Engineer: The surface this antibody Fv covers is a mostly helical patch of a putative pterin-4-alpha-carbinolamine dehydratase from Alteromonas mediterranea, with hydrophobic side chains among lysines and glutamates.

The target is: MATKLVESEIENKLEALNALITDDTPWERSGDSIKKTFTFKSFIRAFGWMSQMAIWAEKLKHHPEWFNVYNKVEVTLTTHDAGGLTELDFSLAEKMEKFK

The starting binder is: VH: EVQLVESGGGLVQPGGSLRLSCAASGFTLSKYEMNWVRQAPGKGLEWVGEISTYKGEVTTHYAESVKGRFTISRDDSKNSLYLQMNSLKTEDTAVYYCAREFIGYPFSNDPSANENPWGQGTTVTVSS VL: DIVMTQTPLSLSVTPGQPASISCKSSQSDPFGLIAMLLNWVLQKPGQSPQRLIYELSDRDSGVPDRFSGSGSGTDFTLKISRVEAEDVGVYYCMQGLNHITFGQGTKLEIK

Co-folded model of the target and the binder:
């Protein structure tokens, strides 16, 4: 089980993650979570991206909370078993940005 | 430091059995998908099988060429992976490697997470 | 199984010249699932395999920037911008989407 991150680690990892973004939408801290809404050109592109992320979620053994309507995917990452954020939340977020 | 060390190779007759071991150090083997890969003399790399944990259950998959004859297992207390090879054939002659999955973890706090270790291999020769 | 087919199987290159190795997958990839888990592995003479490129285009630590990976759909390419003597060995493409499968290998030699 991944270890819950301390606040300074979260701040450092969130800054590093947001340095990877290629759109205007940074990841934002929300309590024990980080959140971002992804917008795609079409539903099929959103679904294709979600399919890629399903593969990464299985490989990282860490799965998102997400909601899709048409071309938007609202993502929330947290580690329930740790009661907060872990390195796995940021690892999956990195794949979400890398393969967008 | 991250290492994988294969052992247990040797000379065996067709129809015989052999058990290979892969000892991992520097990382927890059960947290990753692990693979056996072999290389026949003068030939390319061939996947043999995998073991991983999915939703709390251990799963294994095998190449068609070895299915029913080879079994992958893991001993988490020894941080070791095993390949039991039964009903061996001459075409099973190869160097056998164990390898960890091939993905990147740039945000991991585990310094070993982005290494891609291969062991030195262990040689299995199946001949009369 | 996803079959990976490499061309050429053998390549002889004058030092300083470029080299290119092609790898094609047997299955269509409309969502880029194979592509994002496409790797290149080098086995130098007498050595164990070593990773060069992972996740389509990322160079492993210590790999010179004269190596580059790219591709889309079913077609993937490893390029070496200027071949050096130390680059000799067998190059394998490798997909990690389903279980791992390797191409046949491309032997690179210096002429």
């Amino acid at each position: 089980m991944a270890t819950k991150l301390v606040e300074s680690e979260i701040e450092n990892k969130l800054e590093a993650l947001n340095a990877l973004i290629t759109d205007d939408t940074p990841w934002e801290r929300s309590g024990d979570s980080i959140k971002k809404t992804f917008t795609f050109k079409s539903f099929i592109r959103a679904f294709g991206w979600m399919s890629q992320m399903a593969i990464w979620a299985e490989k990282l053994k860490h799965h998102p909370e997400w909601f899709n309507v048409y071309n938007k995917v609202e993502v929330t990452l947290t580690t329930h078993d740790a009661g907060g954020l872990t390195e796995l939340d940021f690892s999956l977020a990195e794949k979400m940005e890398k393969f967008k | 430091e991250v290492q994988l060390v294969e052992s247990g190779g040797g000379l065996v007759q067709p129809g015989g059995s052999l058990r290979l071991s892969c000892a991992a150090s520097g990382f927890t083997l059960s947290k990753y998908e692990m693979n056996w890969v072999r290389q026949a003399p003068g030939k390319g790399l061939e996947w043999v099988g995998e073991i991983s944990t999915y939703k709390g259950e251990v799963t294994t998959h095998y190449a068609e060429s070895v299915k029913g004859r080879f079994t992958i297992s893991r001993d988490d207390s020894k941080n070791s992976l095993y390949l039991q090879m039964n009903s061996l054939k001459t075409e099973d002659t190869a160097v056998y490697y164990c390898a960890r999955e091939f993905i990147g973890y740039p945000f991991s706090n585990d310094p070993s997470a982005n290494e891609n270790p291969w062991g030195q291999g262990t040689t299995v020769t199946v001949s009369s | 199984d996803i079959v990976m087919t490499q061309t050429p199987l053998s390549l002889s290159v004058t030092p300083g010249q470029p080299a290119s190795i092609s790898c094609k997958s047997s299955q269509s990839d409309p969502f880029g699932l194979i592509a994002m888990l496409l790797n290149w592995v080098l086995q130098k003479p007498g050595q164990s395999p070593q990773r060069l490129i992972y996740e389509l285009s990322d160079r492993d630590s210590g790999v010179p920037d004269r190596f580059s990976g790219s591709g889309s759909g079913t077609d993937f390419t490893l390029k070496i911008s200027r071949v050096e003597a130390e680059d000799v060995g067998v190059y394998y493409c490798m997909q990690g989407l389903n279980h791992i499968t390797f191409g046949q290998g491309t032997k690179l030699e210096i002429k």

Binder residues carry H: or L: for the heavy or light chain, and target residues have no prefix. Numbering is sequential along each chain, not by an antibody scheme.

Analyst: All structures and binding changes here come from a model's predictions, not from measurement.

Engineer: What is the net effect of L:D58S on the starting design?

Analyst: A predicted gain in binding, making this the running best. In CDR-L2, a salt bridge to K98 becomes a hydrogen bond, so a neutral partner apparently suffices for that lysine.

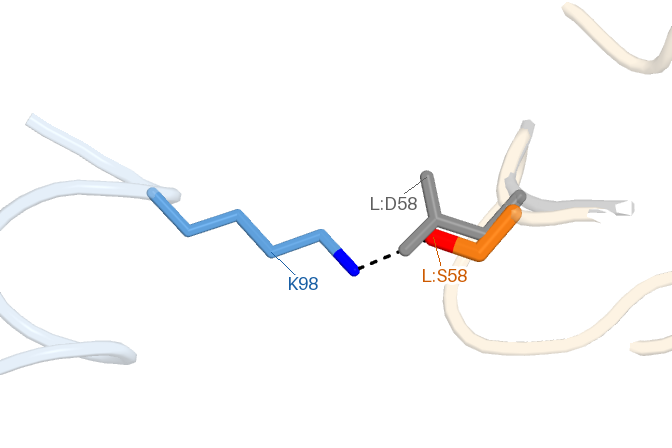
L:D58S beside K98, with the old side chain gray, the new one orange and target residues blue. Only one of the repeated predictions is pictured each time, with dashes for its possible hydrogen bonds; some don't hold up in repeat predictions, and the text doesn't count them.

Engineer: Would you keep L:L37F or drop it?

Analyst: Either way; predicted binding barely shifts, so leucine stays. This CDR-L1 position adds I55 to its contacts with W56 and K59, but H:I103 loses K59 and H:Y54 loses H63, perhaps cancelling the benefit.

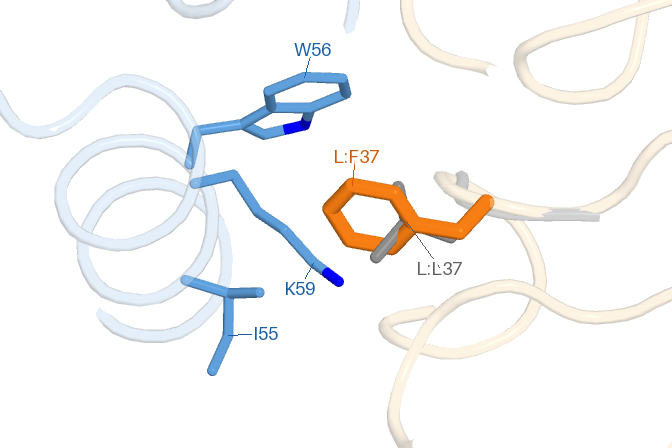
L:L37F with I55, W56 and K59.

Engineer: What's the verdict on H:G104D + H:N109Y + L:F31N?

Analyst: Very unfavourable, with much weaker predicted binding. Originally, H:G104 hydrogen-bonds to K95, H:N109 to E9, K13 and E87, and L:F31 lies against I44, F47 and G48. The new design can't be placed reliably, and no single substitution can be blamed.

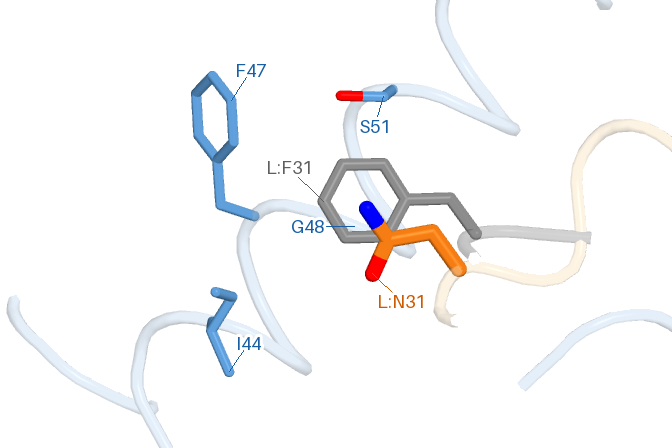
L:F31N with I44, F47, G48 and S51.

Engineer: What is the net effect of H:F107E?

Analyst: A large predicted loss. This CDR-H3 phenylalanine nestles among K13, A16, L17, L20, F90 and E94. Glutamate yields no dependable pose, plausibly because a charge suits that largely hydrophobic site poorly.

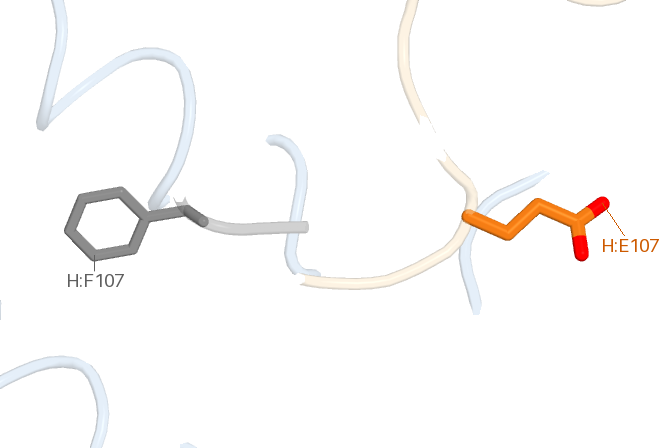
H:F107E, with the old binder laid onto the new pose and no target residue near enough to draw.

Engineer: Keep or drop H:Y54K + L:M36Y + L:L97M?

Analyst: Drop it; modelled binding suffers badly. In CDR-H2, H:K54 trades K61 and H63 for a salt bridge to E58. L:Y36 retains Q52 and F99 but loses I55 and W56, while L:M97 in CDR-L3 lets go of I55. The lost packing may outweigh the new charge pair.

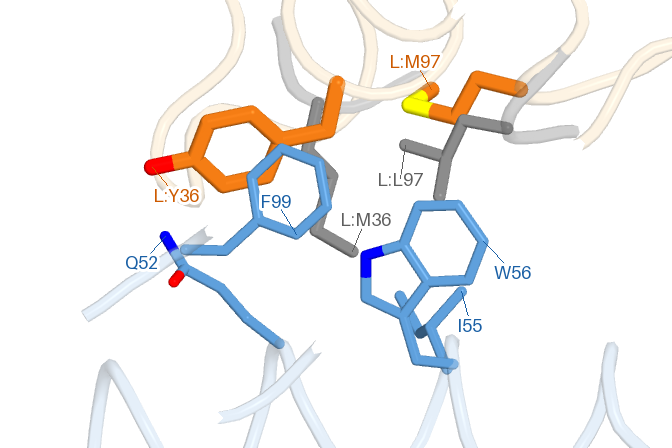
L:M36Y + L:L97M with Q52, I55, W56 and F99.

Engineer: What's the verdict on H:F107W?

Analyst: Unfavourable, with far weaker binding expected. Phenylalanine's contacts give way to an uncertain pose. Tryptophan is aromatic too, so size and shape probably matter here.

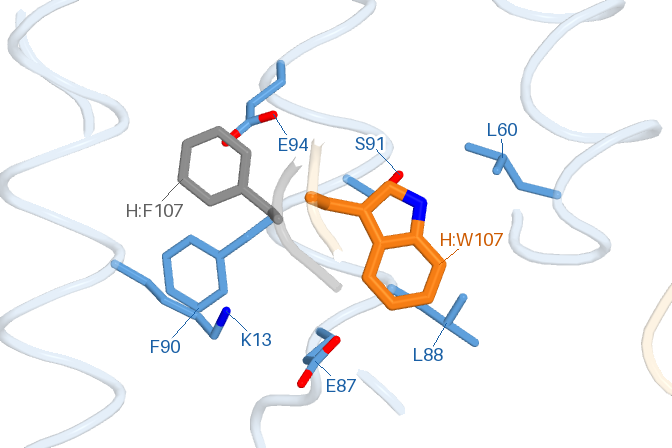
H:F107W with K13, L60, E87, L88, F90, S91 and E94.

Engineer: What does H:N109D do overall?

Analyst: It brings a predicted loss. Asparagine hydrogen-bonds to E9 and K13. Aspartate forms a salt bridge to K13 and keeps the backbone bond to E87, but its charge probably repels both E9 and E87.

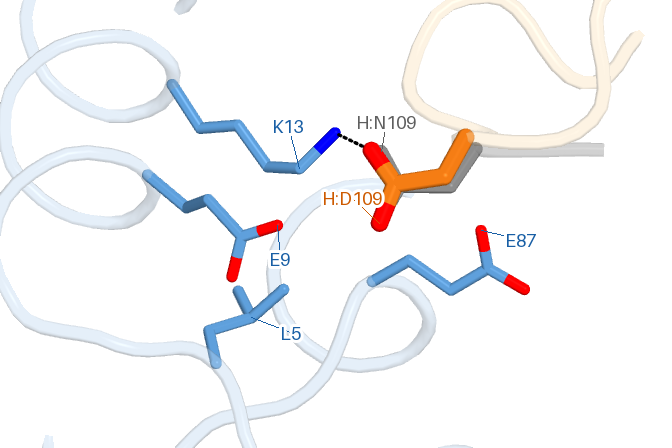
H:N109D with L5, E9, K13 and E87.

Engineer: Would you keep H:I103V + L:M36S + L:G96S?

Analyst: Drop it; predicted binding falls sharply. The original residues together engage Q52, I55, W56, K59 and F99. Shortening both side chains that touch W56 may be costly, but the resulting pose is too uncertain to tell.

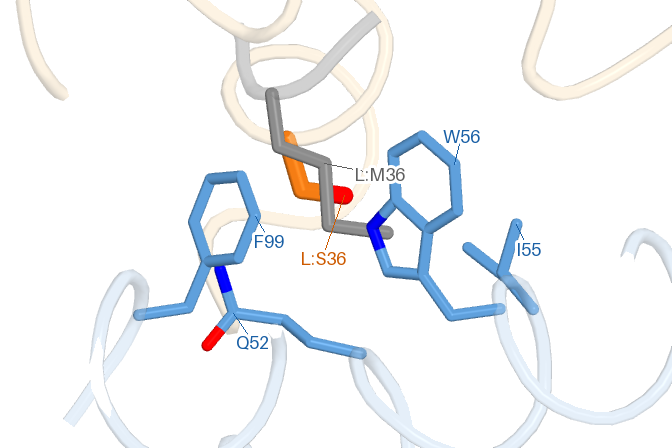
L:M36S with Q52, I55, W56 and F99.

Engineer: What's the verdict on H:G104D alone?

Analyst: Favourable: predicted binding improves, and this becomes the running best. The backbone bond to K95 persists, and neighbouring H:Y105 now reaches L88. Replacing flexible glycine may steady CDR-H3. The earlier loss involving this substitution presumably stems from its companions or the combination.

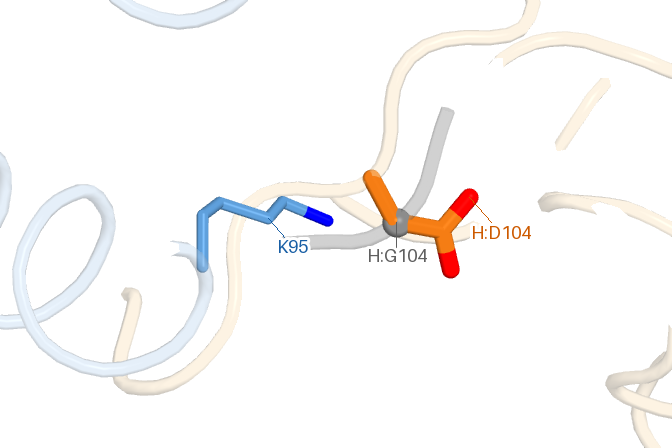
H:G104D with K95.

Engineer: What is the net effect of L:L97Y?

Analyst: A loss in computed binding. Tyrosine rests on I55 just as leucine does, while H:D104 loses its bond to K95. The bulkier ring may shift the binder's seating.

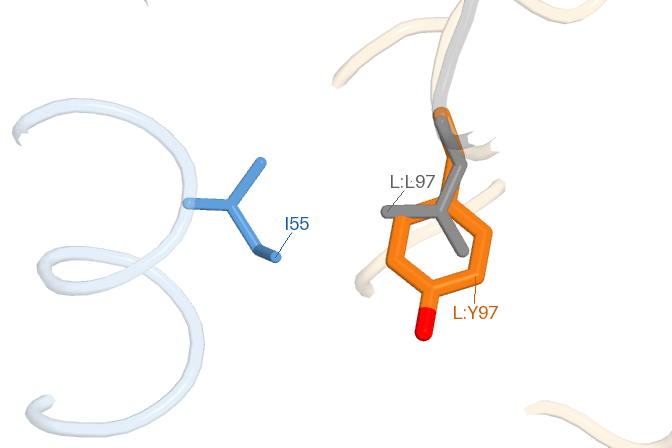
L:L97Y with I55.

Engineer: Keep or drop H:I103V by itself?

Analyst: Drop it; predicted binding suffers. Isoleucine spans W56 and K59, whereas valine reaches only K59, and the H:D104 bond to K95 disappears. The extra carbon seems to supply useful reach.

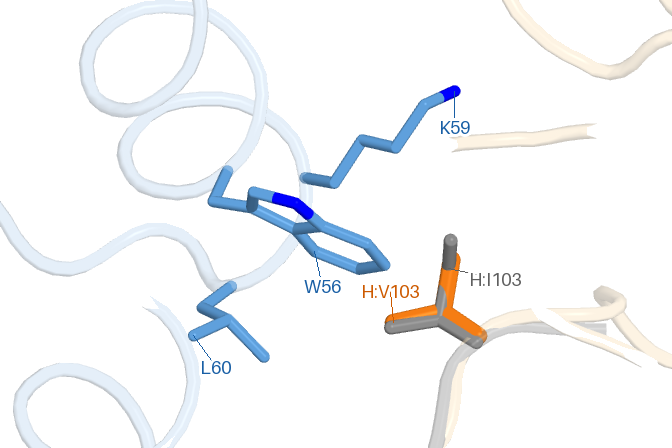
H:I103V with W56, K59 and L60.

Engineer: What's the verdict on H:D104E + L:L33F + L:L37F?

Analyst: Mildly favourable: predicted binding improves slightly, so all three enter the running best. H:E104 keeps the backbone bond to K95, L:F33 still covers S51, Q52 and I55, and L:F37 extends from W56 to I55 and K59. Meanwhile, L:F31 loses F47 and L:M36 loses I55. No one substitution can take the credit.

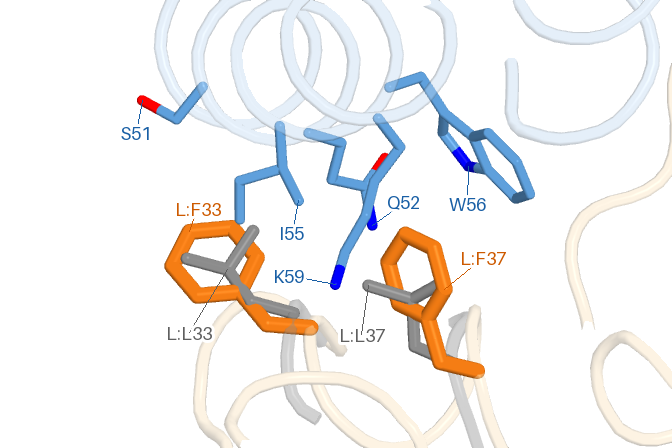
L:L33F + L:L37F with S51, Q52, I55, W56 and K59.

Engineer: What is the net effect of H:S52D + L:M36S + L:S58D?

Analyst: A predicted loss. H:D52 gains a salt bridge to K61, L:D58 restores one to K98, and L:S36 hydrogen-bonds to Q52 and W56, where methionine only packs. However, backbone bonds to K95, S91 and Q52 vanish elsewhere, and the new polar contacts apparently don't compensate.

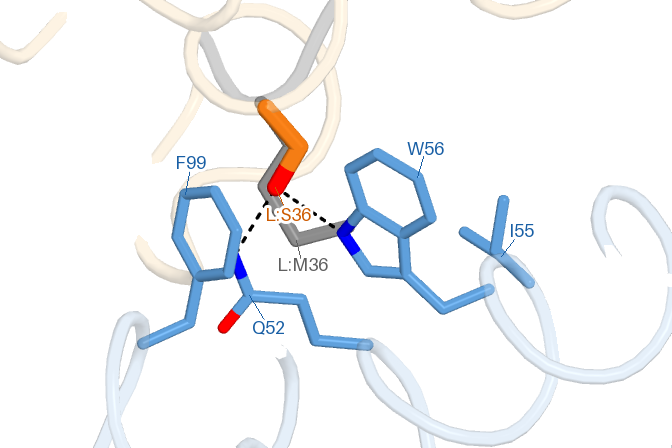
L:M36S with Q52, I55, W56 and F99.

Engineer: Would you keep H:P106Y + H:N109H + L:F31H?

Analyst: Either way; modelled binding is about the same, and the running best stands. H:Y106 swaps S91 and K95 for L20, which H:F107 relinquishes. H:H109 bonds to K13 and E87 but no longer E9, and L:H31 holds Q52 while losing G48. Gains and losses may balance.

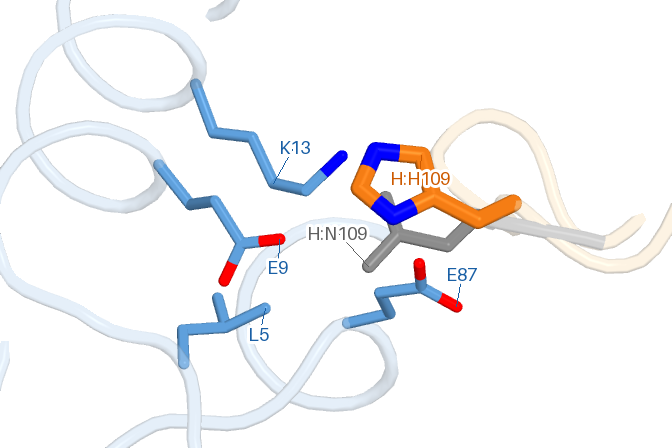
H:N109H with L5, E9, K13 and E87.

Engineer: What's the verdict on L:M36W?

Analyst: Unfavourable, with far weaker predicted binding. Methionine fits against Q52, W56 and F99, while tryptophan leaves the binder without a convincing placement. A slim, flexible chain probably fits where large rings don't.

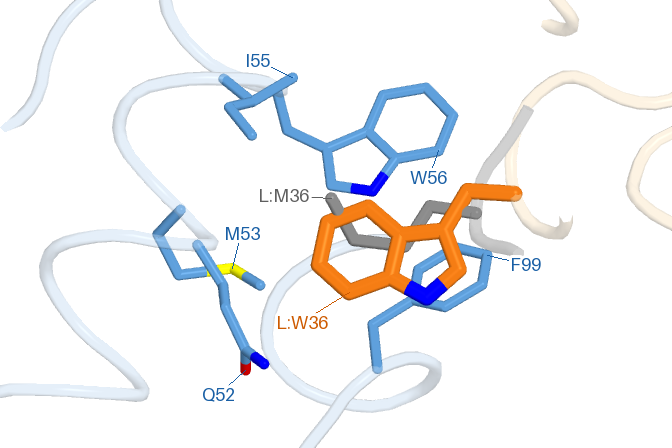
L:M36W with Q52, M53, I55, W56 and F99.

Engineer: What is the net effect of the reversion L:F37L?

Analyst: Essentially none is predicted, so phenylalanine stays. Leucine keeps W56 and gives up I55 and K59, again suggesting that those extra contacts add little.

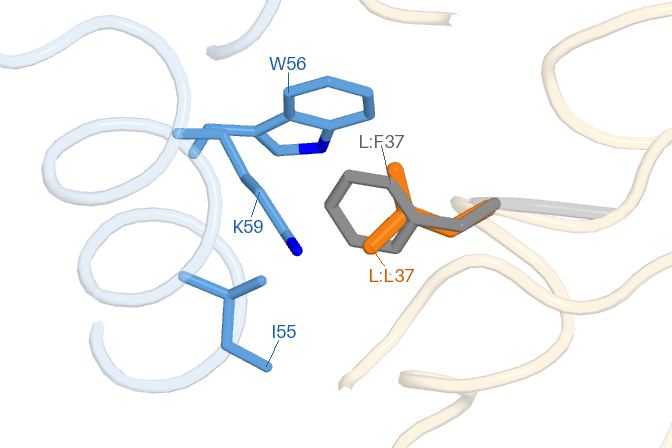
L:F37L with I55, W56 and K59.

Engineer: Keep or drop H:I103D?

Analyst: Drop it; expected binding suffers greatly. No trustworthy pose replaces isoleucine's packing against W56 and K59. Together with valine's result, this suggests a need for both hydrophobicity and reach.

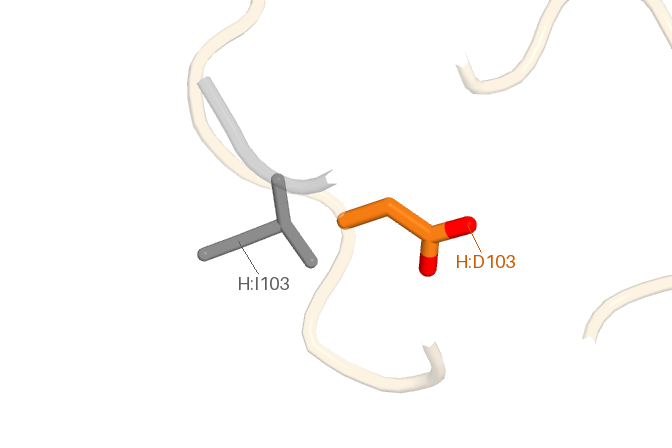
H:I103D, with the old binder laid onto the new pose and no target residue near enough to draw.

Engineer: What's the verdict on H:P106E + H:S108R + H:D110R?

Analyst: Unfavourable, with weaker predicted binding. Proline's contacts with S91, E94 and K95 go, and glutamate sits near E87, where repulsion is plausible. H:S108 and H:D110 only graze E87; afterwards, H:R108 meets L20 and makes a backbone bond with E94, which H:R110 merely brushes. The loop appears to rearrange.

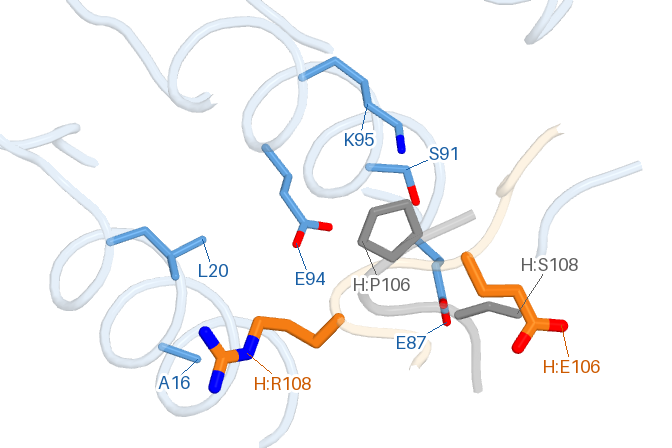
H:P106E + H:S108R with A16, L20, E87, S91, E94 and K95.

Engineer: What is the net effect of H:S108K?

Analyst: A predicted loss. Lysine lies against E87 more fully than serine does, but H:I103 loses W56, H:Y105 loses L88 and H:T53 loses its bond to K61. A long side chain here may disturb the wider fit.

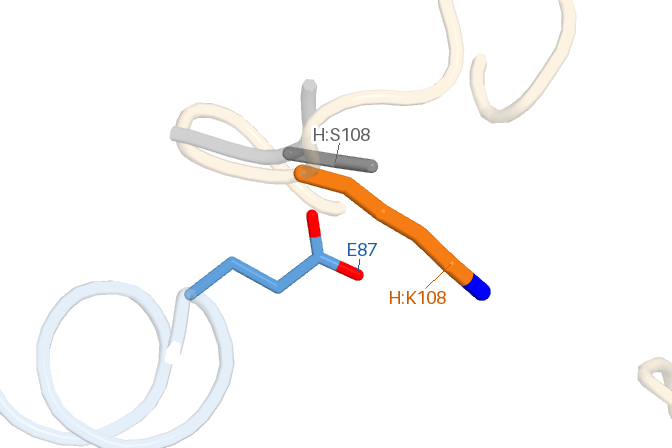
H:S108K with E87.

Engineer: Which design is best overall?

Analyst: The one carrying H:G104E + L:L33F + L:L37F + L:D58S. It is predicted to bind far better than the start, with moderate confidence in its interface.

Its sequence is: VH: EVQLVESGGGLVQPGGSLRLSCAASGFTLSKYEMNWVRQAPGKGLEWVGEISTYKGEVTTHYAESVKGRFTISRDDSKNSLYLQMNSLKTEDTAVYYCAREFIEYPFSNDPSANENPWGQGTTVTVSS VL: DIVMTQTPLSLSVTPGQPASISCKSSQSDPFGFIAMFLNWVLQKPGQSPQRLIYELSSRDSGVPDRFSGSGSGTDFTLKISRVEAEDVGVYYCMQGLNHITFGQGTKLEIK

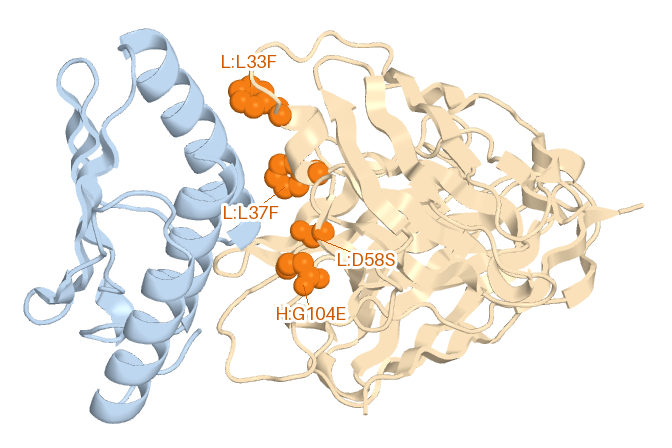
The final complex, with the target pale blue, the binder pale orange and side chains that differ from the start as orange spheres.

Engineer: What does this target want from a binder?

Analyst: The predictions favour closely fitted hydrophobic side chains: H:F107 against A16, L17, L20 and F90, with H:I103 and L:M36 around W56. Every design that replaces one of these fares worse, although some carry other substitutions too.

Around them, the predictions favour a neutral polar residue like H:N109 between K13 and the glutamates, small H:S108, L:S58 beside K98 and L:L97 on I55. An acidic residue is preferred to H:G104, while leucine serves about as well as L:F37.

They argue against negative charge in place of H:I103, H:F107 or H:N109, larger rings at H:F107 or L:M36, and new salt bridges that come at the expense of existing packing and backbone hydrogen bonds.